# Nanobody mutations against Vibrio acylphosphatase

Target, Vibrio acylphosphatase: MMPKGMKFKICGKVQGVGFRYHTAYFALSIGLTGYAKNLVEGDVEVVAFGTDTQLVQMAEFLVKGPRGSRVDGVVKEEIVDTAKRYNGFNIL

Starting nanobody, numbered sequentially along the chain: QVQLVESGGGLVQAGGSLRLSCAASGSTVSSFSNGWYRQAPGKQRELVATIFSHNVIDYADSVKGRFTISRDNAKNTVYLQMNSLKPEDTAVYYCRHVLDRENVYLIYWGQGTQVTVSS

Predicted complex (target, then binder):
């Protein structure tokens, strides 16, 4: 079964507080690939590929927010198309 | 549309118990998670307990064995039973609901309820 992809946009106090680092560490620990990227407007974009279970675990992590952050909203979107894949989980 | 009403806070002596309630009104959509956070003066708001839709429960280490989160889906209400209270549990307690919609997780907070534990 091919991995599924999800794109999340997280808003709140999520830049300058270690959010991308903790997200990447968690993603690697459960076997997701993708990235966490700071956006110009202050949000964080997370793209993750994995199983349904792994993606639910990522959503739970993002909604909770790592220590030091405040998550005010999470927009989500399934990545339907491209075979773009990532090795590991990067901080961009 | 969703409103969260917290109750059950107050003043209690160390070793005592309190039960917090958080009643949700408005939308009846399925919850992704329900939780309690707290904020003491001069500290950051911290997770106390959260329950996810698959009954996975997560507690802060500082409250394990003393606090119990539960929910009554028929009443759309989440509870935090707090036993063996300590002065360091003194904080404003906030309930938090997260709803799963097609393209978004919607996050709602209550206004908070004060818990004060005297020694």
């Amino acid at each position: 079964m091919m991995p599924k992809g999800m794109k999340f946009k997280i808003c709140g106090k999520v830049q300058g507080v270690g959010f991308r680092y903790h997200t990447a560490y968690f993603a690697l620990s459960i076997g997701l690939t993708g990235y966490a990227k700071n956006l110009v407007e202050g949000d964080v974009e997370v793209v993750a590929f994995g199983t349904d279970t792994q993606l639910v675990q990522m959503a739970e992590f993002l909604v909770k927010g790592p220590r030091g952050s405040r998550v005010d909203g999470v927009v989500k979107e399934e990545i339907v198309d491209t075979a773009k894949r990532y090795n590991g989980f990067n901080i961009l | 549309q969703v409103q969260l009403v917290e109750s059950g806070g107050g003043l209690v002596q160390a070793g005592g118990s309190l039960r917090l309630s958080c009643a949700a009104s408005g939308s009846t959509v399925s919850s992704f998670s329900n939780g309690w956070y707290r904020q003491a003066p001069g500290k950051q708001r911290e997770l106390v307990a959260t329950i996810f839709s698959h009954n996975v429960i997560d507690y802060a280490d500082s409250v394990k064995g003393r606090f119990t989160i539960s929910r009554d889906n028929a009443k759309n209400t989440v509870y935090l039973q707090m036993n063996s209270l300590k002065p360091e549990d003194t904080a404003v307690y906030y309930c938090r609901h997260v709803l799963d919609r097609e393209n978004v997780y919607l996050i709602y907070w209550g206004q908070g309820t004060q818990v004060t534990v005297s020694s």

All structures and binding changes here are computed predictions, not laboratory measurements.

## 1. R96Y

What does R96Y, in the nanobody's CDR3, do to the starting design?

Prediction: Computed binding goes down sharply. R96 hydrogen-bonds to the backbone of target V63 and V71, whereas tyrosine finds no lasting contact. A new hydrogen bond from nanobody H54 to target E60 does not compensate. The starting design remains the baseline until a candidate beats it.

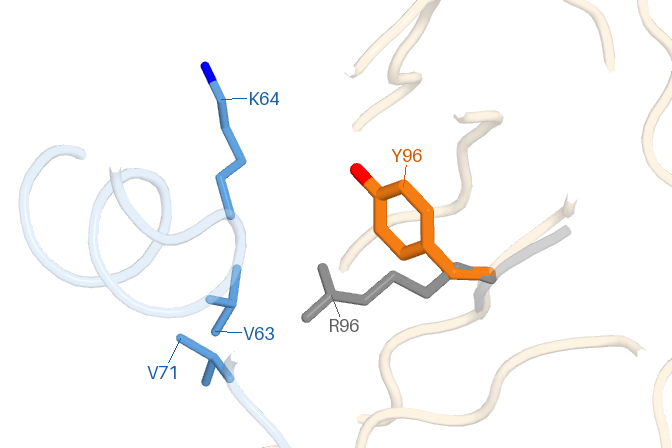
R96Y with target V63, K64 and V71 (old side chain gray, new one orange, target blue). In every panel, a dashed line is a polar contact in that particular model; the text follows the consensus of the predictions, so the two can differ.

## 2. D58N+Y105R

How does pairing D58N in CDR2 with Y105R in CDR3 fare?

Prediction: The pair is strongly deleterious, leaving no reliable pose. In the baseline, D58 forms a salt bridge with target K64, and Y105 rests against target A59, V63, V74 and K76. Losing either the charge or the ring could be responsible.

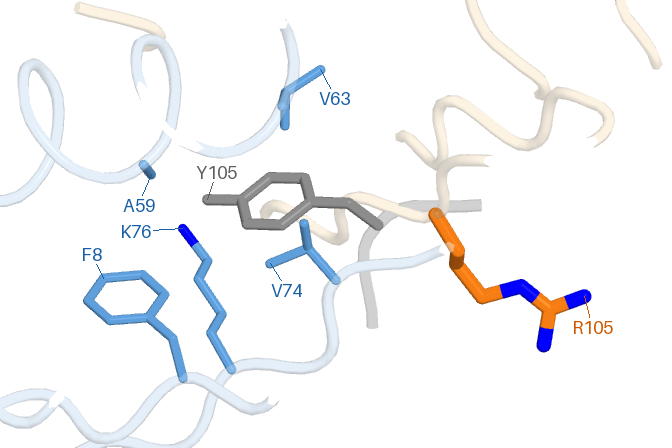
Y105R with target F8, A59, V63, V74 and K76.

## 3. V104Y

What happens with V104Y in CDR3?

Prediction: Computed binding holds about level. Valine sits against target V75, while tyrosine only grazes V74, V75 and K76, so close packing here seems dispensable.

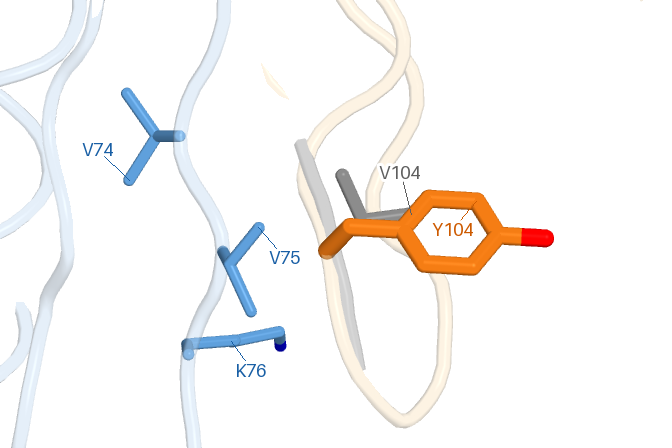
V104Y with target V74, V75 and K76.

## 4. Y105F

What is the effect of Y105F, which removes a hydroxyl from CDR3?

Prediction: The modelled interface deteriorates. Phenylalanine keeps tyrosine's packing against target A59, V63, V74 and K76 and its backbone hydrogen bond with V74. The hydroxyl appears useful, but the contacts do not show why.

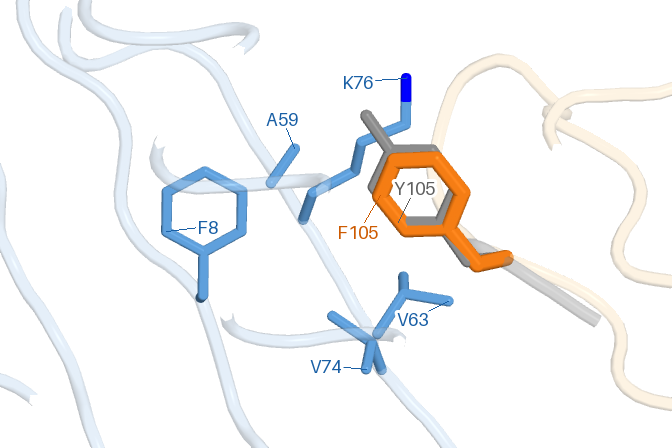
Y105F with target F8, A59, V63, V74 and K76.

## 5. D100S

How does D100S in CDR3 compare with the baseline?

Prediction: Computed binding goes down steeply, and the pose becomes uncertain. D100 forms a salt bridge with target K76, which short, uncharged serine cannot reproduce. That pairing probably helps anchor the loop.

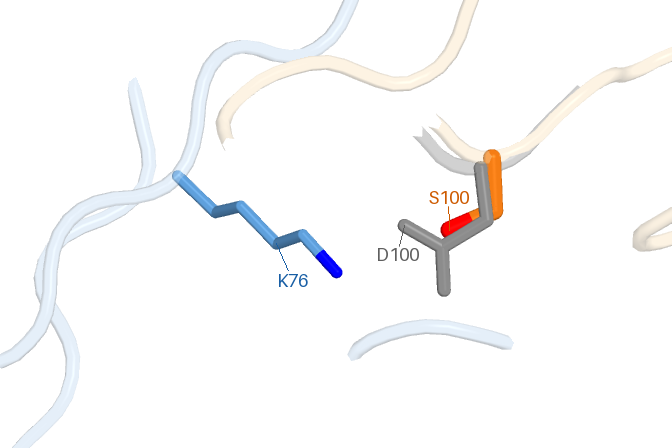
D100S with target K76.

## 6. V104G

What follows from V104G, which removes a CDR3 side chain?

Prediction: The modelled interface deteriorates badly. Valine's packing against target V75 fades to a light touch, and nanobody R101 loses its backbone hydrogen bond to target K76. Tyrosine also gave up that packing, without penalty, so glycine's flexibility is the likelier cause.

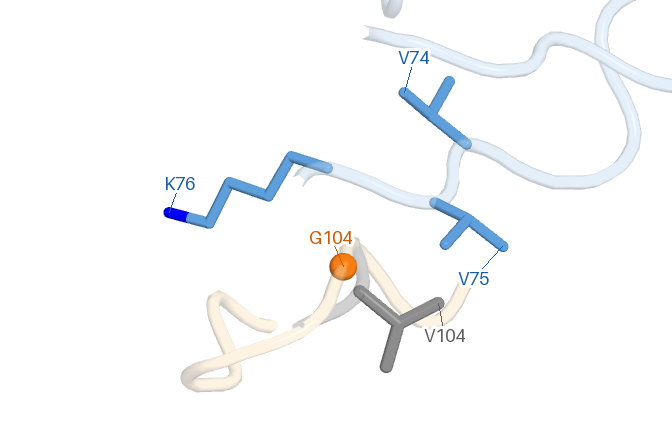
V104G with target V74, V75 and K76.

## 7. F32R

How does CDR1 respond to F32R?

Prediction: The mutation is highly deleterious, and no dependable pose emerges. F32 lies against A59, E60 and V63 on a target helix. Although E60 is acidic, this partly nonpolar patch seems to suit a ring better than a flexible, charged chain.

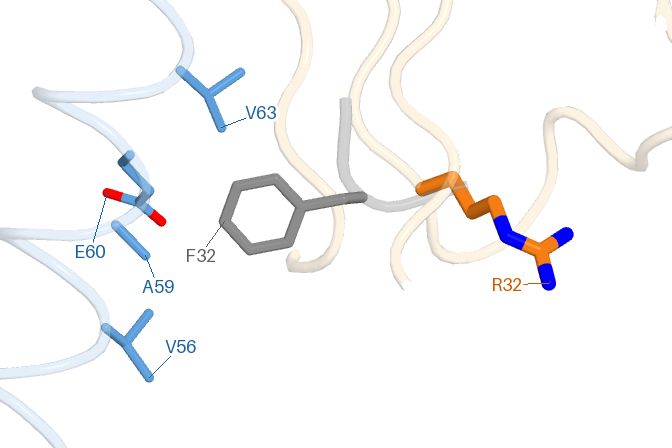
F32R, laid onto the baseline pose, with target V56, A59, E60 and V63.

## 8. D100S+Y105T

What do D100S and Y105T do together in CDR3?

Prediction: Computed binding goes far down, with no trustworthy pose. The pair removes the charge facing target K76 and the ring covering target A59, V63 and V74. D100S alone is already very damaging, so threonine's share is unknown.

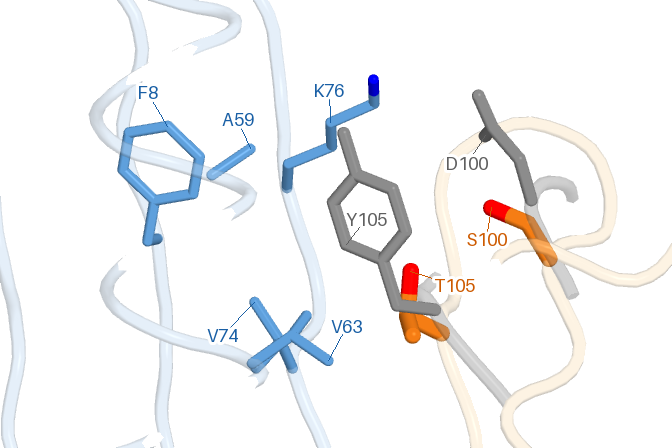
D100S+Y105T with target F8, A59, V63, V74 and K76.

## 9. R96I

What does R96I in CDR3 change?

Prediction: The modelled interface deteriorates severely. Isoleucine's side chain cannot replace arginine's hydrogen bonds to the backbone of target V63 and V71, and it makes no stable contact. Nanobody F52 gains packing against target K64, but nanobody R45 approaches the like-charged target R70. Together with R96Y, this suggests the site needs a long, flexible hydrogen-bond donor.

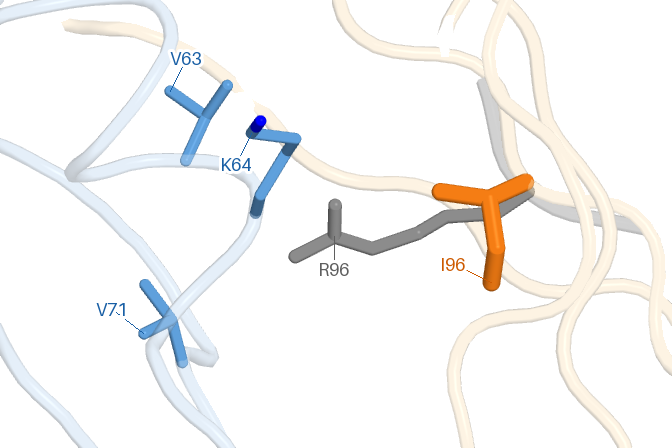
R96I with target V63, K64 and V71.

## 10. R101L+I107Y

How does the CDR3 pair R101L+I107Y fare?

Prediction: Computed binding goes down. L101 keeps the backbone hydrogen bond to target K76. Y107 trades isoleucine's packing against target V71 and D72 for contact with G73 and a hydrogen bond to the V63 backbone. Nanobody D58 gains packing against target K64, while nanobody R96 loses its bonds to target V63 and V71. The hydroxyl may compete with R96, though neither mutation is tested alone.

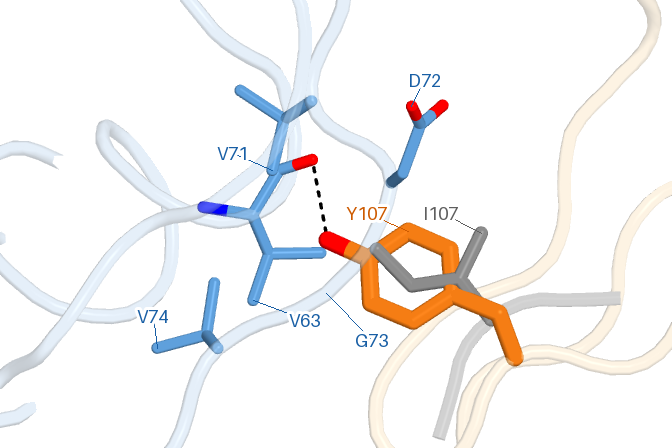
I107Y with target V63, V71, D72, G73 and V74.

## 11. Y105R

What does Y105R in CDR3 do by itself?

Prediction: It is strongly deleterious, and the nanobody cannot be placed with confidence. Arginine probably covers target A59, V63 and V74 less well than tyrosine, and would put positive charge near target K76. This mutation alone could account for the outcome of candidate 2.

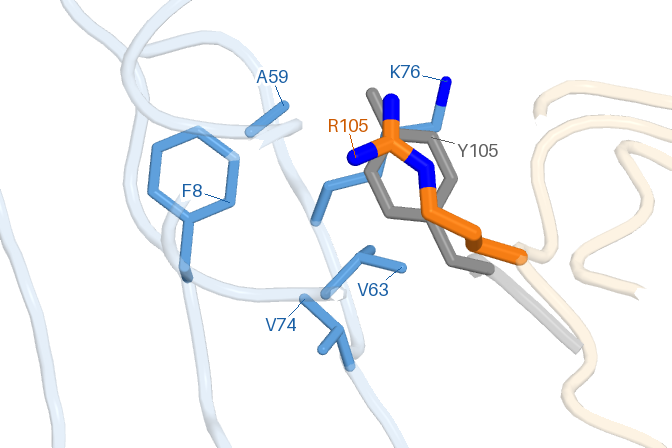
Y105R, laid onto the baseline pose, with target F8, A59, V63, V74 and K76.

## 12. R101G+N103Y

What comes of R101G+N103Y in CDR3?

Prediction: The pair is roughly neutral and is not carried forward. Before and after, these positions hydrogen-bond to target K76 through their backbones, which probably explains their tolerance of very different side chains.

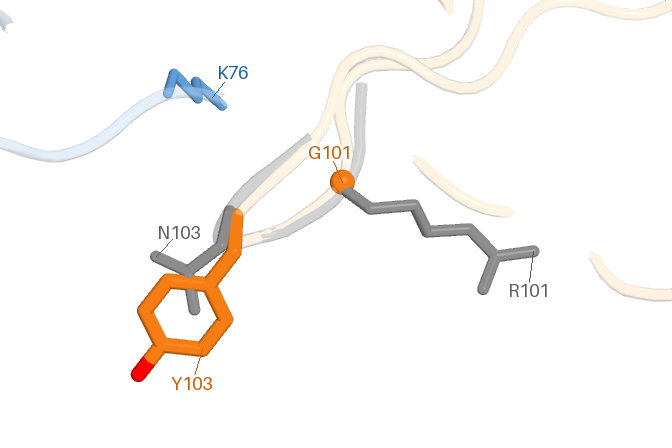
R101G+N103Y with target K76.

## 13. F32L+R101S

How does F32L in CDR1 combine with R101S in CDR3?

Prediction: The modelled interface deteriorates. L32 still meets target A59, E60 and V63, and S101 keeps the backbone bond to target K76. Nanobody H54 and Y105 gain packing against target V56 and F8, respectively, while nanobody R96 loses target V71 and nanobody I107 loses target D72. Smaller leucine may shift the fit, but its effect is not isolated.

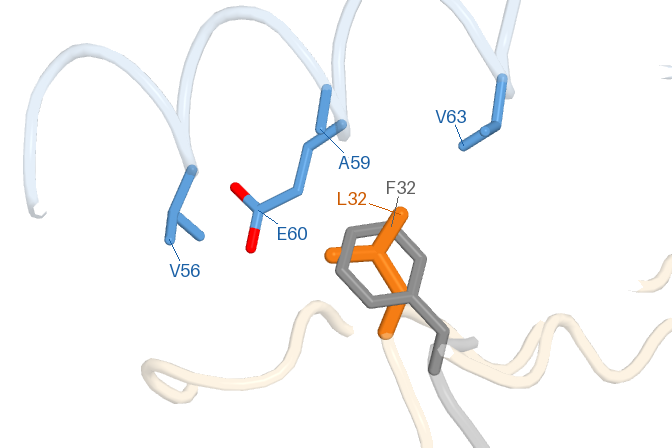
F32L with target V56, A59, E60 and V63.

## 14. D100Y

What is the result of D100Y in CDR3?

Prediction: Computed binding goes down heavily, and no convincing pose remains. Tyrosine, like serine, cannot form aspartate's salt bridge with target K76. Since small and large replacements fare alike, the negative charge is probably what matters.

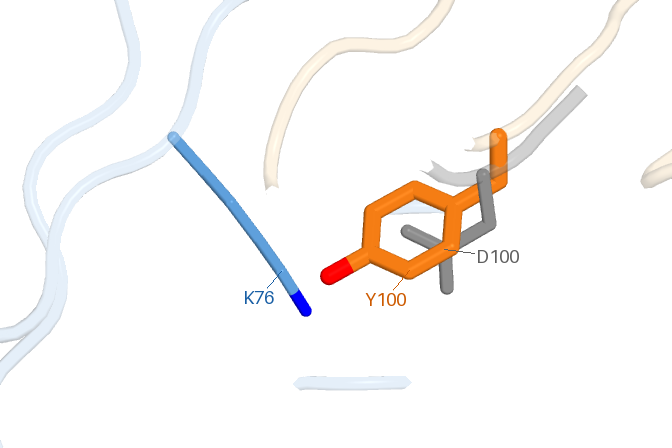
D100Y with target K76.

## 15. E102Q

How does E102Q, which removes a CDR3 charge, affect the baseline?

Prediction: The modelled interface is essentially unchanged. Glutamate and glutamine each only brush target K76, so this charge seems to contribute little.

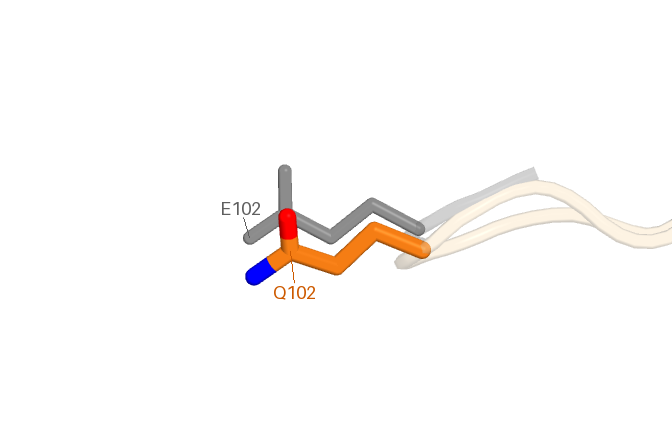
E102Q, with no target residue close enough to be drawn.

## 16. F32W

What happens with F32W in CDR1?

Prediction: The mutation is very deleterious. Tryptophan retains phenylalanine's contact with target A59 and E60 but loses V63, and nanobody R96 lets go of target V71. The larger ring apparently fits this helix face poorly.

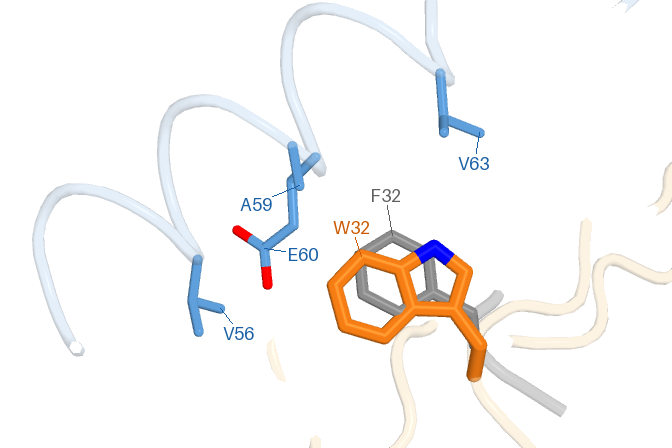
F32W with target V56, A59, E60 and V63.

## 17. I107F

What does I107F in CDR3 do?

Prediction: Computed binding goes up, and this candidate becomes the baseline. Phenylalanine keeps isoleucine's packing against target V71 and D72 and extends it to V63 and G73. The broader coverage seems to outweigh the loss of nanobody R96's bond to target V71. R96 also keeps its bond to target V63, unlike in the candidate carrying I107Y.

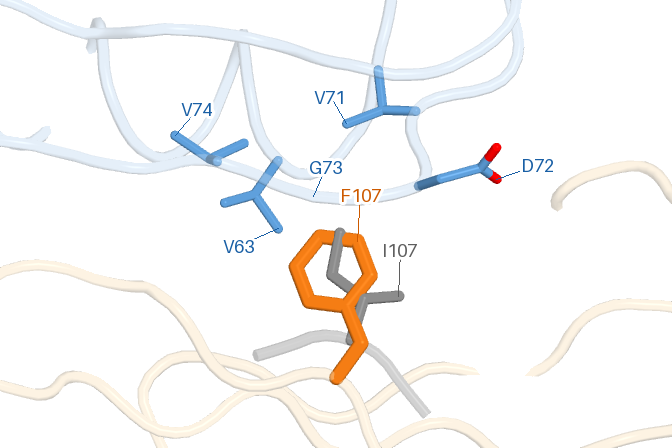
I107F with target V63, V71, D72, G73 and V74.

## 18. V56R+N103Y

How do V56R in CDR2 and N103Y in CDR3 fare on the I107F baseline?

Prediction: The modelled interface improves, and both mutations are kept. Nanobody V56 has no lasting target contact, but arginine reaches target E60 to form a salt bridge. Y103 retains asparagine's backbone hydrogen bond with target K76. The salt bridge is the likelier source of the gain, although V56R is not tested alone.

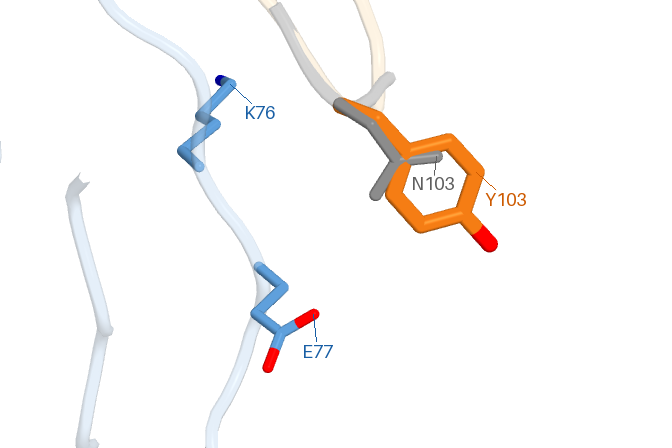
N103Y with target K76 and E77.

## What the target wants from a binder

The best design carries V56R+N103Y+I107F. Its modelled interface is confident, and its predicted binding is far better than the starting design's.

Final nanobody: QVQLVESGGGLVQAGGSLRLSCAASGSTVSSFSNGWYRQAPGKQRELVATIFSHNRIDYADSVKGRFTISRDNAKNTVYLQMNSLKPEDTAVYYCRHVLDREYVYLFYWGQGTQVTVSS

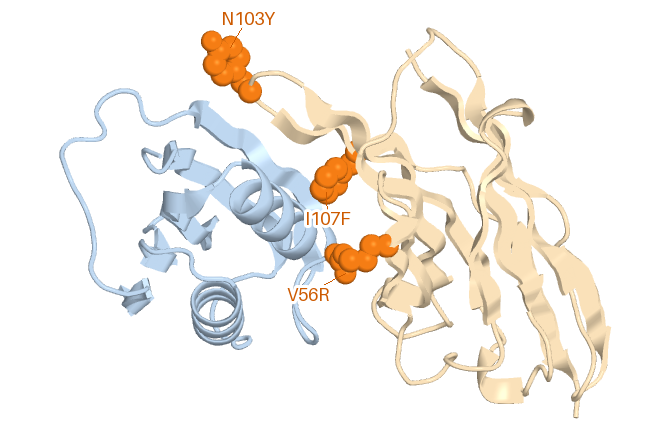
The whole final complex, with the target pale blue, the nanobody pale orange and side chains that differ from the start as orange spheres.

The predictions favor aromatic coverage of the target surface around V63, where a helix lies beside a strand. On the nanobody, that means phenylalanine at 32 and 107 and tyrosine at 105, with R96 hydrogen-bonding to the target backbone.

They also favor complementary charges around this patch. Nanobody D100 opposite target K76 has the clearest support. In the final model, nanobody R56, D58 and D61 also pair with target E60, K64 and R67, respectively, though none is tested individually.

Along the target strand from V74 to K76, CDR3 binds partly through its backbone, and nanobody positions 101 to 103 tolerate some variation. The predictions argue against glycine at 104, arginine or tryptophan at 32, arginine or phenylalanine at 105, and uncharged replacements for R96 or D100.